# Tuning a nanobody against an ESAT-6-like protein

A tryptophan lies among the helices of this site, with hydrophobic neighbours and charged side chains around it. The target is an ESAT-6-like protein from Mycobacteriaceae, and the binder is a 118-residue nanobody. Every structure and binding verdict here is computed, not measured.

Target: MSSEGLRVTSERLTATASFADQVADELVNEYQRLADDVIELLDGRWTGAAADACRSAWEEWTEGFRLVVRGLHDEATAMEVSASKYDSADEQGASTIQGSTSTL

Starting nanobody: QVQLVEYGGGSVQAGGYLRLSCVASGSILLLFILGWYRQAPGKERELVASITFFGKTNYADSVKGRFTISRDNAKNTVYLQMNSLKPEDTAVYYCAAEHLFRPDSDYWGQGTQVTVSS

Structure prediction before any mutation:
Amino acid sequence: MSSEGLRVTSERLTATASFADQVADELVNEYQRLADDVIELLDGRWTGAAADACRSAWEEWTEGFRLVVRGLHDEATAMEVSASKYDSADEQGASTIQGSTSTL
Amino acid sequence: QVQLVEYGGGSVQAGGYLRLSCVASGSILLLFILGWYRQAPGKERELVASITFFGKTNYADSVKGRFTISRDNAKNTVYLQMNSLKPEDTAVYYCAAEHLFRPDSDYWGQGTQVTVSS
Repeated sequence: MSSEGLRVTSERLTATASFADQVADELVNEYQRLADDVIELLDGRWTGAAADACRSAWEEWTEGFRLVVRGLHDEATAMEVSASKYDSADEQGASTIQGSTSTL
Repeated sequence: QVQLVEYGGGSVQAGGYLRLSCVASGSILLLFILGWYRQAPGKERELVASITFFGKTNYADSVKGRFTISRDNAKNTVYLQMNSLKPEDTAVYYCAAEHLFRPDSDYWGQGTQVTVSS
């Protein structure tokens, strides 16, 4: 892969990582809006087995939502690490060329 | 942004009790698991107890049956009732808010000393 190909790949990974983080942040905002409505319903005045089951279901759903959001952040991190590897490979390739050919 | 302030630390004889409280300020406590951690000199900070917005609790094995965490969402306050205290419970106790979704967005109080003498 050429130096330009490595650089373009690194730039695309970084842009995709930023987008994934942005989507994760938007999902958290949507969670907050939904949770505010759910808290109005589940604030503790509703009691009994059905209310307890609903609270438990919300906790389970929240854990699933947490895993999705964390997964997006983890993928963004992995893309940044991969972008760094391509940047390092590009820099090493340029250094090797300089050492072999006395280039600028 | 969340700020946490601990109250209720102090010195007590073994077998005694203390109640810690932590008042949280700022928005969005619903996005945080609240909890208590402790750190004894020369040891790593360890989880003591945590509680979700709807009241699901988790306890360290060393405190189960002796400590009770609770929260009052209307007051943005989390409590740790510590009964049957032992000298090995001596530590600085920290209130913490762990963000559900952003693992690097945890908030910590300044800590309060608990000392249990024999």

Numbering runs sequentially along each chain, not by an antibody scheme. Swaps are always in the binder, and each variant is compared with the baseline, the best design so far.

## The hydrophobic patches

The binder's Phe53 rests against target Ile39, and its Phe54 against target Leu42, Arg55, Trp58 and Glu59. Is F53A/F54I a gain, a loss or neutral for binding?

Result: Neutral, as predicted, so the baseline stands. Ala53 still reaches target Ile39, while Ile54 keeps the old partners and adds Ile39. Smaller hydrophobic side chains apparently cover this patch adequately.

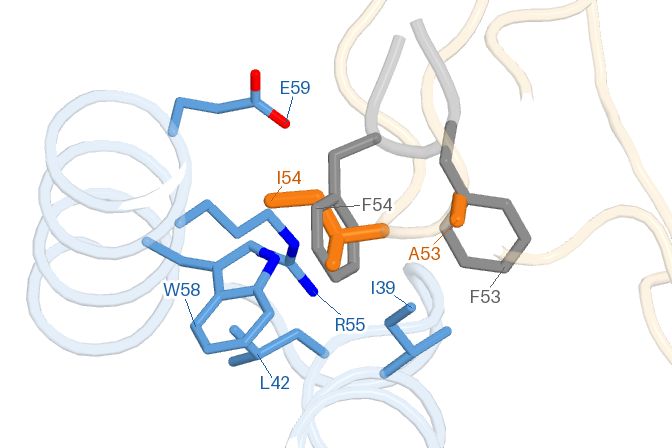
F53A/F54I near target Ile39, Leu42, Arg55, Trp58 and Glu59, with old side chains gray, new ones orange and target residues blue. Each close-up shows one of several predicted models, with close polar atoms joined by dashes; the text follows the consensus of the predictions, so the two can differ.

The binder's Leu31 touches target Tyr31, and its Phe101 nestles among target Val28, Tyr31, Phe65, Arg66 and Val69. With L31V/F101K, does binding tighten or loosen?

Result: It loosens in the prediction, and the variant is dropped. No reliable placement emerges. A charged lysine probably suits this greasy pocket poorly, though the shorter valine may contribute.

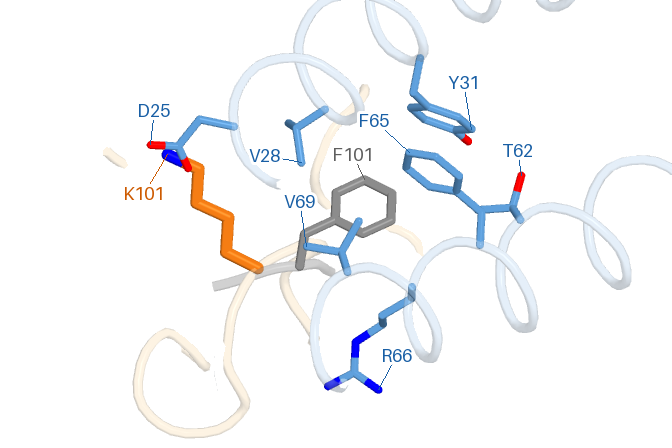
F101K with target Val28, Tyr31, Phe65, Arg66 and Val69.

The binder's Ile28 grazes target Gln32, and its Glu98 has no lasting partner. How does I28V/E98Y alter recognition?

Result: Predicted recognition worsens, and the baseline stays. The model cannot settle on a docking position, which the sparse original contacts do not explain.

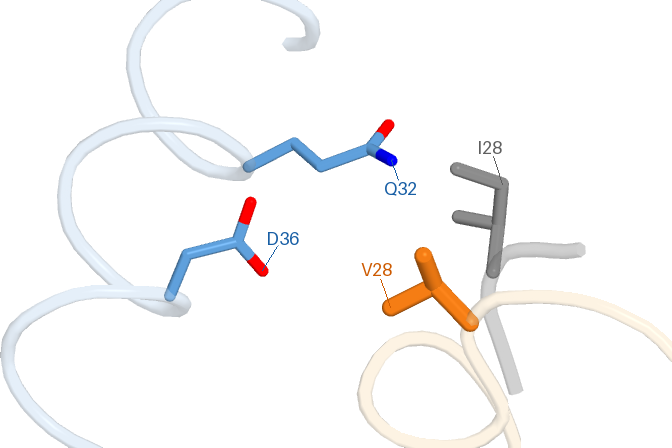
I28V beside target Gln32 and Asp36.

## CDR1, CDR2 and the middle of the site

The binder's Ile33 just brushes target Arg66, and its Thr52 hydrogen-bonds to target Glu59. Can I order I33Y/T52Q without worrying about losing binding?

Result: Yes, binding is expected to improve, and this becomes the baseline. Tyr33 lies against target Arg66 and hydrogen-bonds to Glu63. Gln52 touches target Glu59 without the old bond, while the backbones of binder Phe54 and His99 bond to target Glu59 and Arg70, respectively. Tyrosine's reach and hydroxyl plausibly help, though neither swap is tested alone.

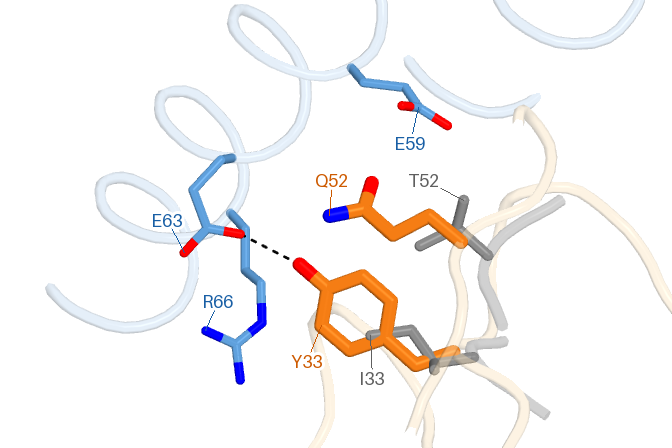
I33Y/T52Q with target Glu59, Glu63 and Arg66.

The binder's Leu29 has no regular partner, while its Phe53 now meets target Ile39 and Asp43. Does L29F/F53R count as gain, loss or neutral?

Result: A predicted loss, so it is set aside. Arg53 keeps target Ile39 and forms a salt bridge with Asp43, but Phe29 finds nothing, and binder His99 loses its bond to target Arg70. An exposed salt bridge may be too little compensation.

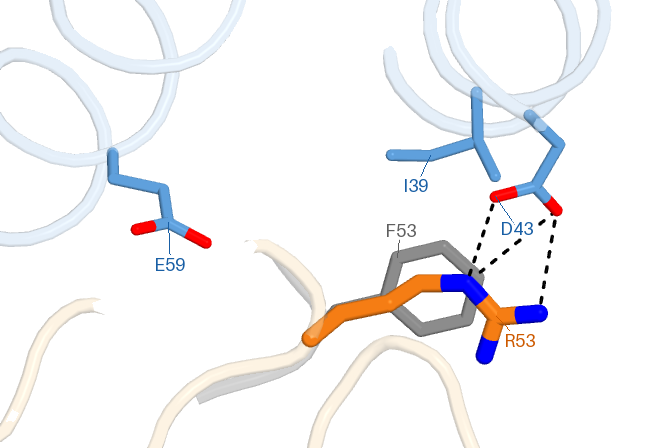
F53R near target Ile39, Asp43 and Glu59.

The binder's Leu30 touches target Ala35 and Ile39. Its Leu100 leans on target Arg66, with backbone bonds to Arg66 and Arg70. Does L30E/L100Y tighten or loosen binding?

Result: Seemingly neither in the model, and the baseline holds. Glu30 hydrogen-bonds to target Gln32 but approaches the like-charged Asp36. Tyr100 meets target Thr62 and keeps the Arg66 bond, while the backbone bonds to Arg70 go. Gains and costs may cancel.

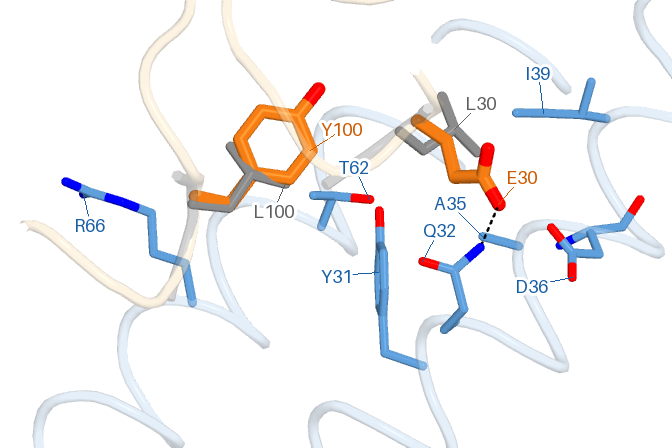
L30E/L100Y with target Gln32, Asp36, Ile39, Thr62 and Arg66.

The binder's Tyr33 engages target Glu63 and Arg66. Its Phe54 spans target Ile39, Leu42, Asp43, Arg55, Trp58 and Glu59. What does Y33V/F54L do to recognition?

Result: Recognition is predicted to worsen, so neither swap is kept. Val33 loses both partners, and Leu54 gives up target Ile39, Asp43 and a backbone bond to Glu59. Lost reach at either position could be responsible.

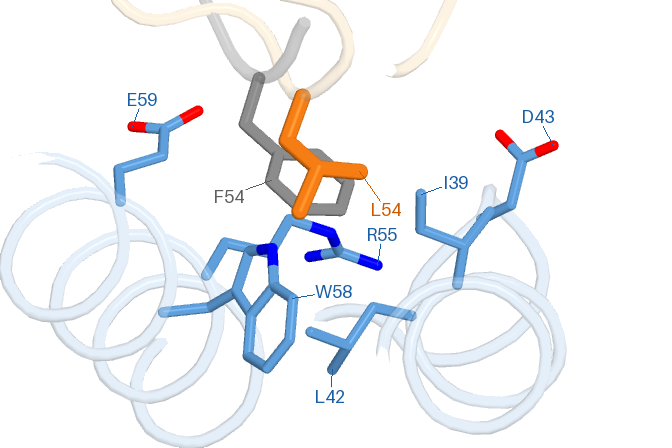
F54L among target Ile39, Leu42, Asp43, Arg55, Trp58 and Glu59.

The binder's Phe53 contacts target Ile39 and Asp43, and its Leu100 bonds through the backbone to target Arg66 and Arg70. Is F53P/L100F safe to order?

Result: No, predicted binding drops sharply, and the baseline remains. No dependable complex is modelled. Since tyrosine was tolerated at position 100, suspicion falls on proline, which restricts the backbone and could distort CDR2.

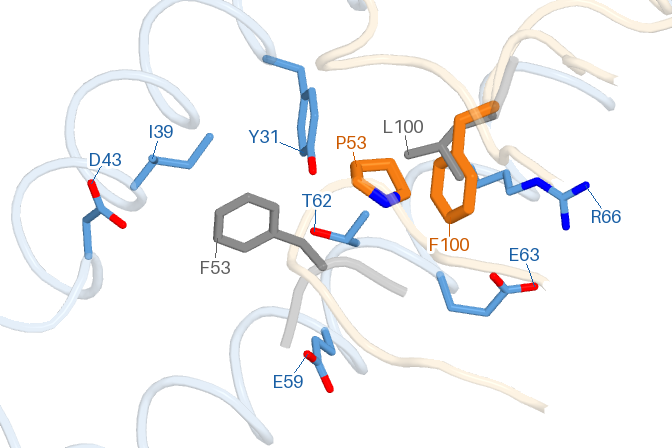
F53P/L100F with target Tyr31, Ile39, Asp43, Glu59 and Arg66.

## The rim of the site

The binder's Ile28 now has no consistent contact, and its His99 backbone bonds to target Arg70. Is I28R/H99Y a gain, a loss or neutral?

Result: A computed gain, and the new baseline. Arg28 forms a salt bridge with target Asp36, and Tyr99 keeps the backbone bond. Binder Arg102 trades its salt bridge with target Asp25 for a hydrogen bond to His73. A long, positive side chain plausibly suits the acidic rim, although Tyr99 may share the credit.

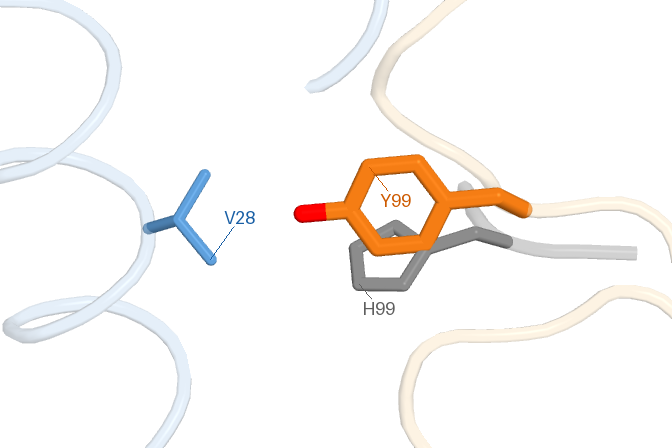
H99Y near target Val28.

The binder's Glu98 now makes salt bridges with target Arg66 and Arg70, and its Tyr99 backbone bonds to Arg70. With E98Q/Y99T, is the hold tighter or looser?

Result: Much looser, by the look of the prediction, so the variant is discarded. Thr99 keeps the backbone bond, but Gln98 only skims the arginines. The binder shifts, losing contact from its Leu31 to target Tyr31 and Gln32, and from its Phe54 to target Trp58. The missing negative charge is a likely cause.

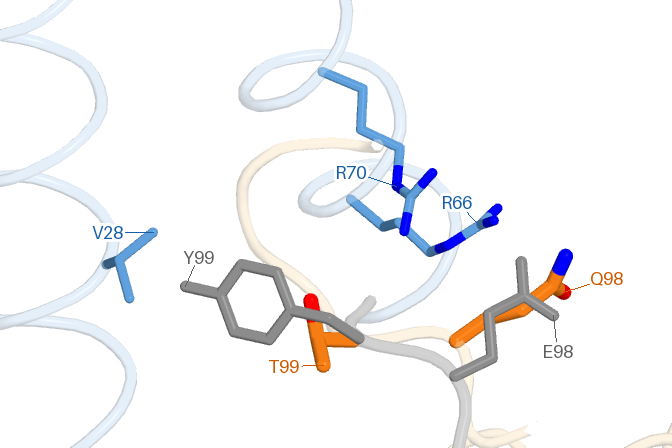
E98Q/Y99T with target Val28, Arg66 and Arg70.

The binder's Arg28 pairs with target Asp36, and its Leu31 sits against target Tyr31 and Gln32. How does R28G/L31I change recognition?

Result: Modelled recognition becomes far worse, and the baseline is retained. Neither new residue holds a contact. Glycine cannot make the salt bridge, and isoleucine, branching nearer the backbone, may fit less well than leucine.

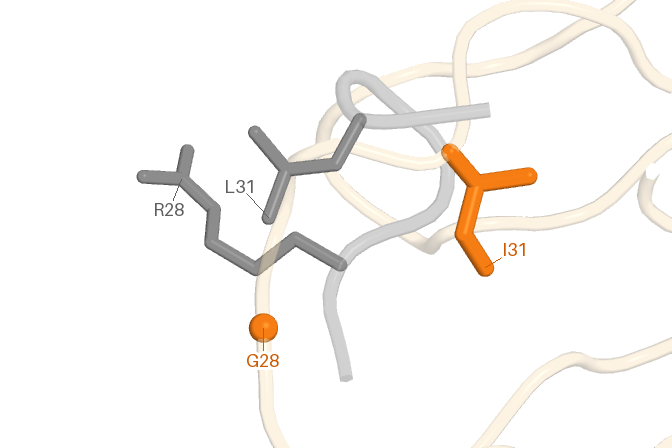
R28G/L31I, with the old binder laid onto the new pose and no target residue close enough to draw.

## The aromatic contacts and their neighbours

The binder's Gln52 only lightly meets target Glu59, while its Phe101 fills the pocket of target Val28, Tyr31, Phe65, Arg66 and Val69. Can I order Q52N/F101I without risking binding?

Result: No, a steep drop is predicted, and the baseline stays. The binder finds no trustworthy position. Isoleucine is hydrophobic but lacks a flat ring, which this pocket may need. The part played by Asn52 is unresolved.

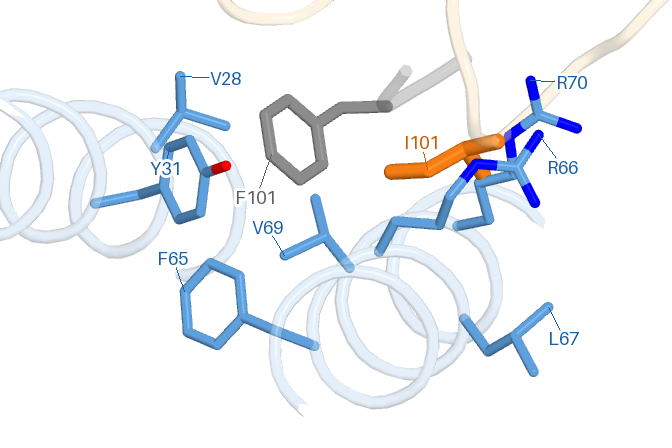
F101I laid onto the earlier design's pose, with target Val28, Tyr31, Phe65, Arg66 and Val69.

The binder's Phe54 now touches target Val38, Leu42, Asp43, Arg55 and Trp58, with a backbone bond to Glu59. Its Pro103 rests on target Arg70. Is F54L/P103V a gain, a loss or neutral?

Result: A loss in the model, and it is not carried forward. Val103 still meets target Arg70, but Leu54 loses target Leu42, Asp43 and the Glu59 bond. Leucine again covers less of the patch. The earlier tolerance of isoleucine suggests that shape or context matters more than aromaticity here.

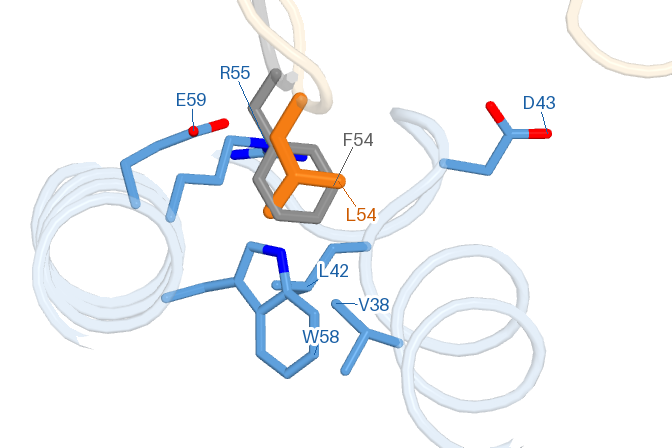
F54L with target Val38, Leu42, Asp43, Arg55, Trp58 and Glu59.

The binder's Leu30 touches target Ala35, and its Phe101 occupies the pocket between target Val28 and Phe65. Does L30K/F101Y tighten or loosen binding?

Result: Neither, as far as the prediction shows, so the baseline is unchanged. Lys30 forms salt bridges with target Glu40 and Asp43. Tyr101 keeps target Val28 and Tyr31 and adds Gln32, but leaves Phe65, Arg66 and Val69. The ring seems to preserve part of the fit, and the salt bridges may offset the rest.

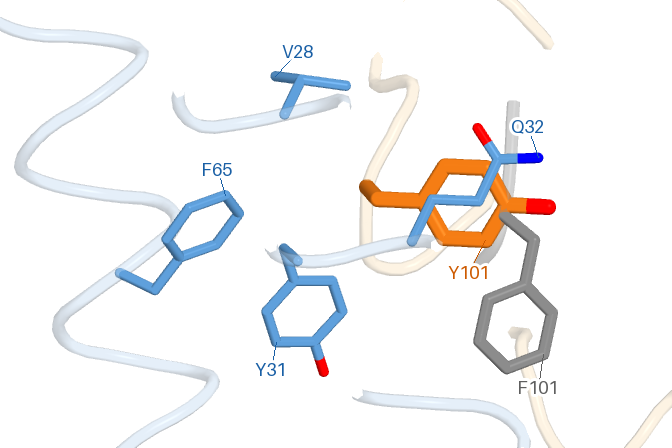
F101Y with the old binder laid onto the new pose, showing target Val28, Tyr31, Gln32 and Phe65.

## CDR3 and the loops beside it

The binder's Pro103 lies against target Arg70, and its Asp106 has no stable contact. How does P103T/D106I affect recognition?

Result: Predicted recognition improves, and both swaps enter the baseline. Thr103 only grazes target Arg70 and Asp74, Ile106 finds no partner, and binder Arg28 gains a hydrogen bond to target Asn29. These contacts do not clearly explain the gain.

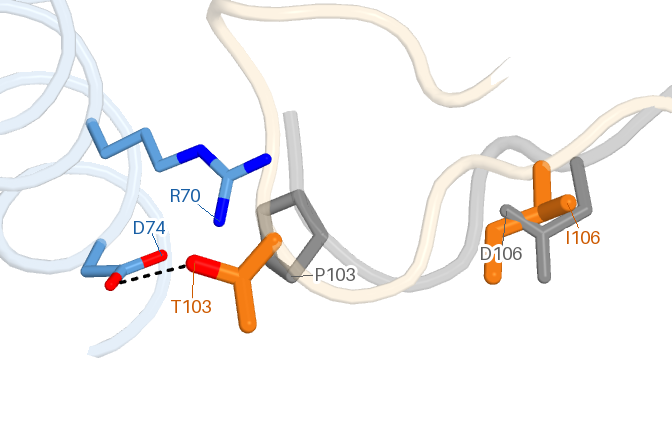
P103T/D106I with target Arg70 and Asp74.

The binder's Gln52 now touches target Glu59 and hydrogen-bonds to Glu63, while its Gly55 skims target Glu59. Can I order Q52E/G55V without fear of losing binding?

Result: Yes, binding should improve according to the model, making this the baseline. Glu52 lies against target Glu59 and Glu63 despite their matching charge. The backbones of binder Val55 and Phe53 gain bonds to target Glu59, Phe53 reaches target Trp58, and binder Arg28 returns to target Asp36. A better-seated CDR2 may outweigh the repulsion.

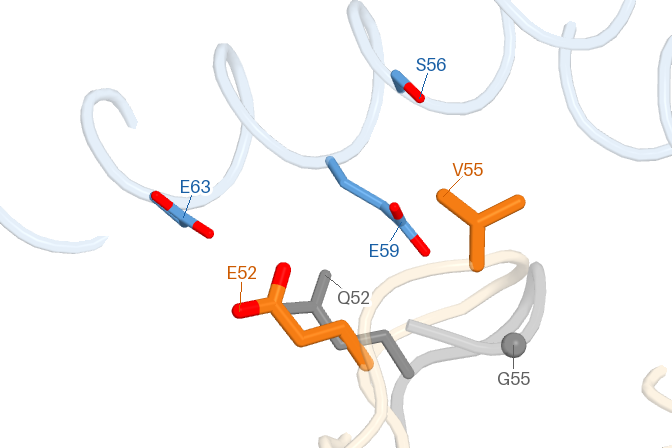
Q52E/G55V beside target Ser56, Glu59 and Glu63.

The binder's Tyr33 rests against target Arg66, and its Arg102 hydrogen-bonds to target His73. Is Y33M/R102Y a gain, a loss or neutral?

Result: A large predicted loss, so the baseline stands. Tyr102 touches target Val69 and His73 and bonds to Asp25, but Met33 holds nothing, and binder Glu52 slips off target Glu59 and Glu63. The ring at position 33 may help seat CDR2, though Tyr102 could also be at fault.

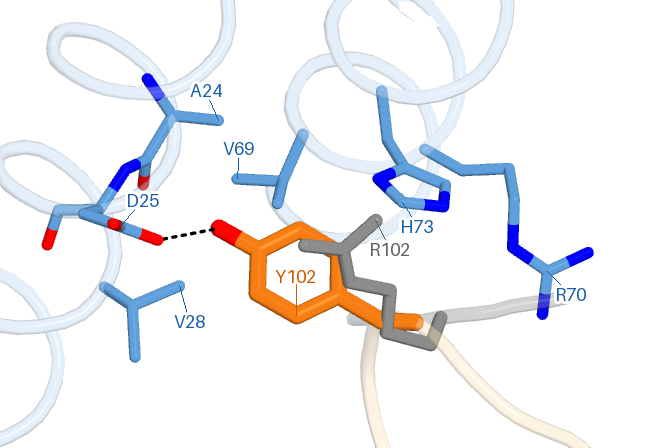
R102Y with target Asp25, Val28, Val69, Arg70 and His73.

The binder's Tyr33 contacts target Arg66, and its Thr103 now hydrogen-bonds to target Arg70 and Asp74. With Y33I/T103S, does binding tighten or loosen?

Result: It loosens greatly in the prediction, and the variant is rejected. Both new residues merely brush the old partners, and binder Glu52 again loses its acidic neighbours on the target. This fits a need for tyrosine at 33, while threonine's methyl group may help orient its hydroxyl at 103.

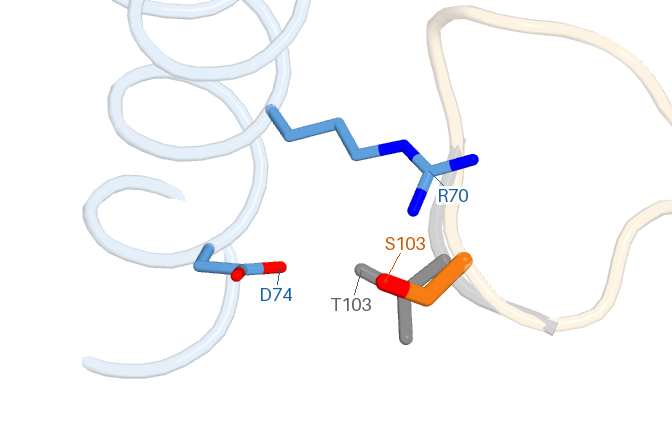
T103S with target Arg70 and Asp74.

The binder's Leu30 meets target Ala35 and Ile39, and its Phe101 sits among target Val28, Tyr31, Phe65, Arg66 and Val69. How does L30E/F101M alter recognition?

Result: Computed recognition worsens severely, and the baseline stays. No convincing arrangement emerges. Glu30 was tolerated earlier, so the likelier cause is replacing a rigid ring with flexible methionine.

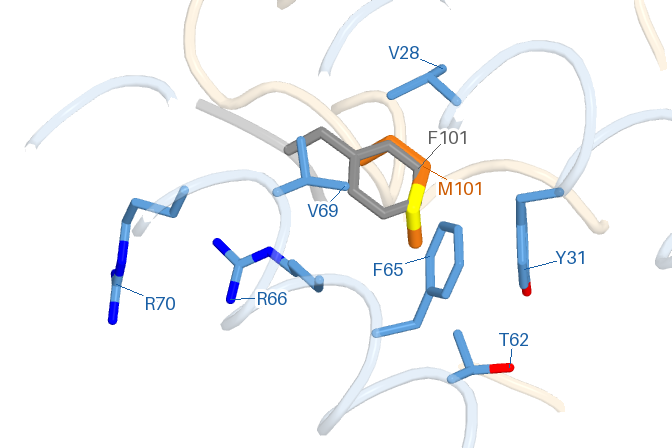
F101M with target Val28, Tyr31, Phe65, Arg66 and Val69.

## The whole interface

The best design carries I28R/I33Y/T52E/G55V/H99Y/P103T/D106I. It is predicted to bind far better than the start, with moderate confidence in the modelled interface.

Final nanobody: QVQLVEYGGGSVQAGGYLRLSCVASGSRLLLFYLGWYRQAPGKERELVASIEFFVKTNYADSVKGRFTISRDNAKNTVYLQMNSLKPEDTAVYYCAAEYLFRTDSIYWGQGTQVTVSS

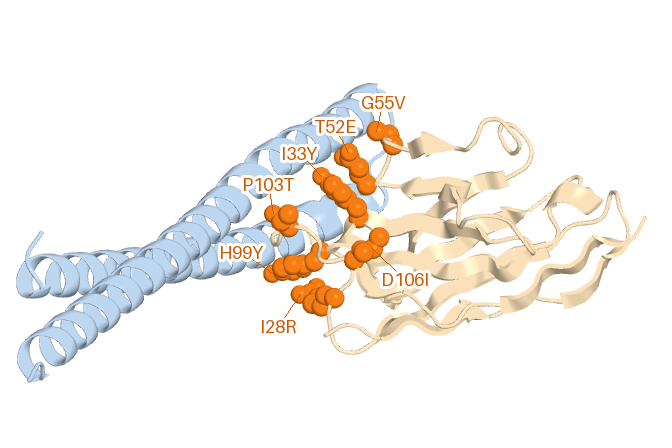
The final complex, with the target pale blue, the binder pale orange and side chains that differ from the start as orange spheres.

What does this target want? Because the swaps come in pairs, each preference is an inference. The predictions favor an aromatic ring at binder position 101, in the pocket of target Val28, Tyr31, Phe65, Arg66 and Val69. They also favor binder Tyr33 against target Arg66, Leu31 against target Tyr31, and a well-fitting hydrophobic residue, such as Phe54, beside target Trp58.

Around that core, they favor a positive binder residue at 28 for target Asp36, a negative one at 98 for target Arg66 and Arg70, and threonine at 103 for target Arg70 and Asp74. The CDR2 backbone is best left able to bond to target Glu59. Binder position 30 appears more forgiving.

The predictions argue against non-aromatic residues at binder position 101, replacing Tyr33, proline at 53, leucine at 54, valine or isoleucine at 31, and removing the charge at 28 or 98. They also suggest that a new salt bridge is a poor trade if contacts elsewhere are lost.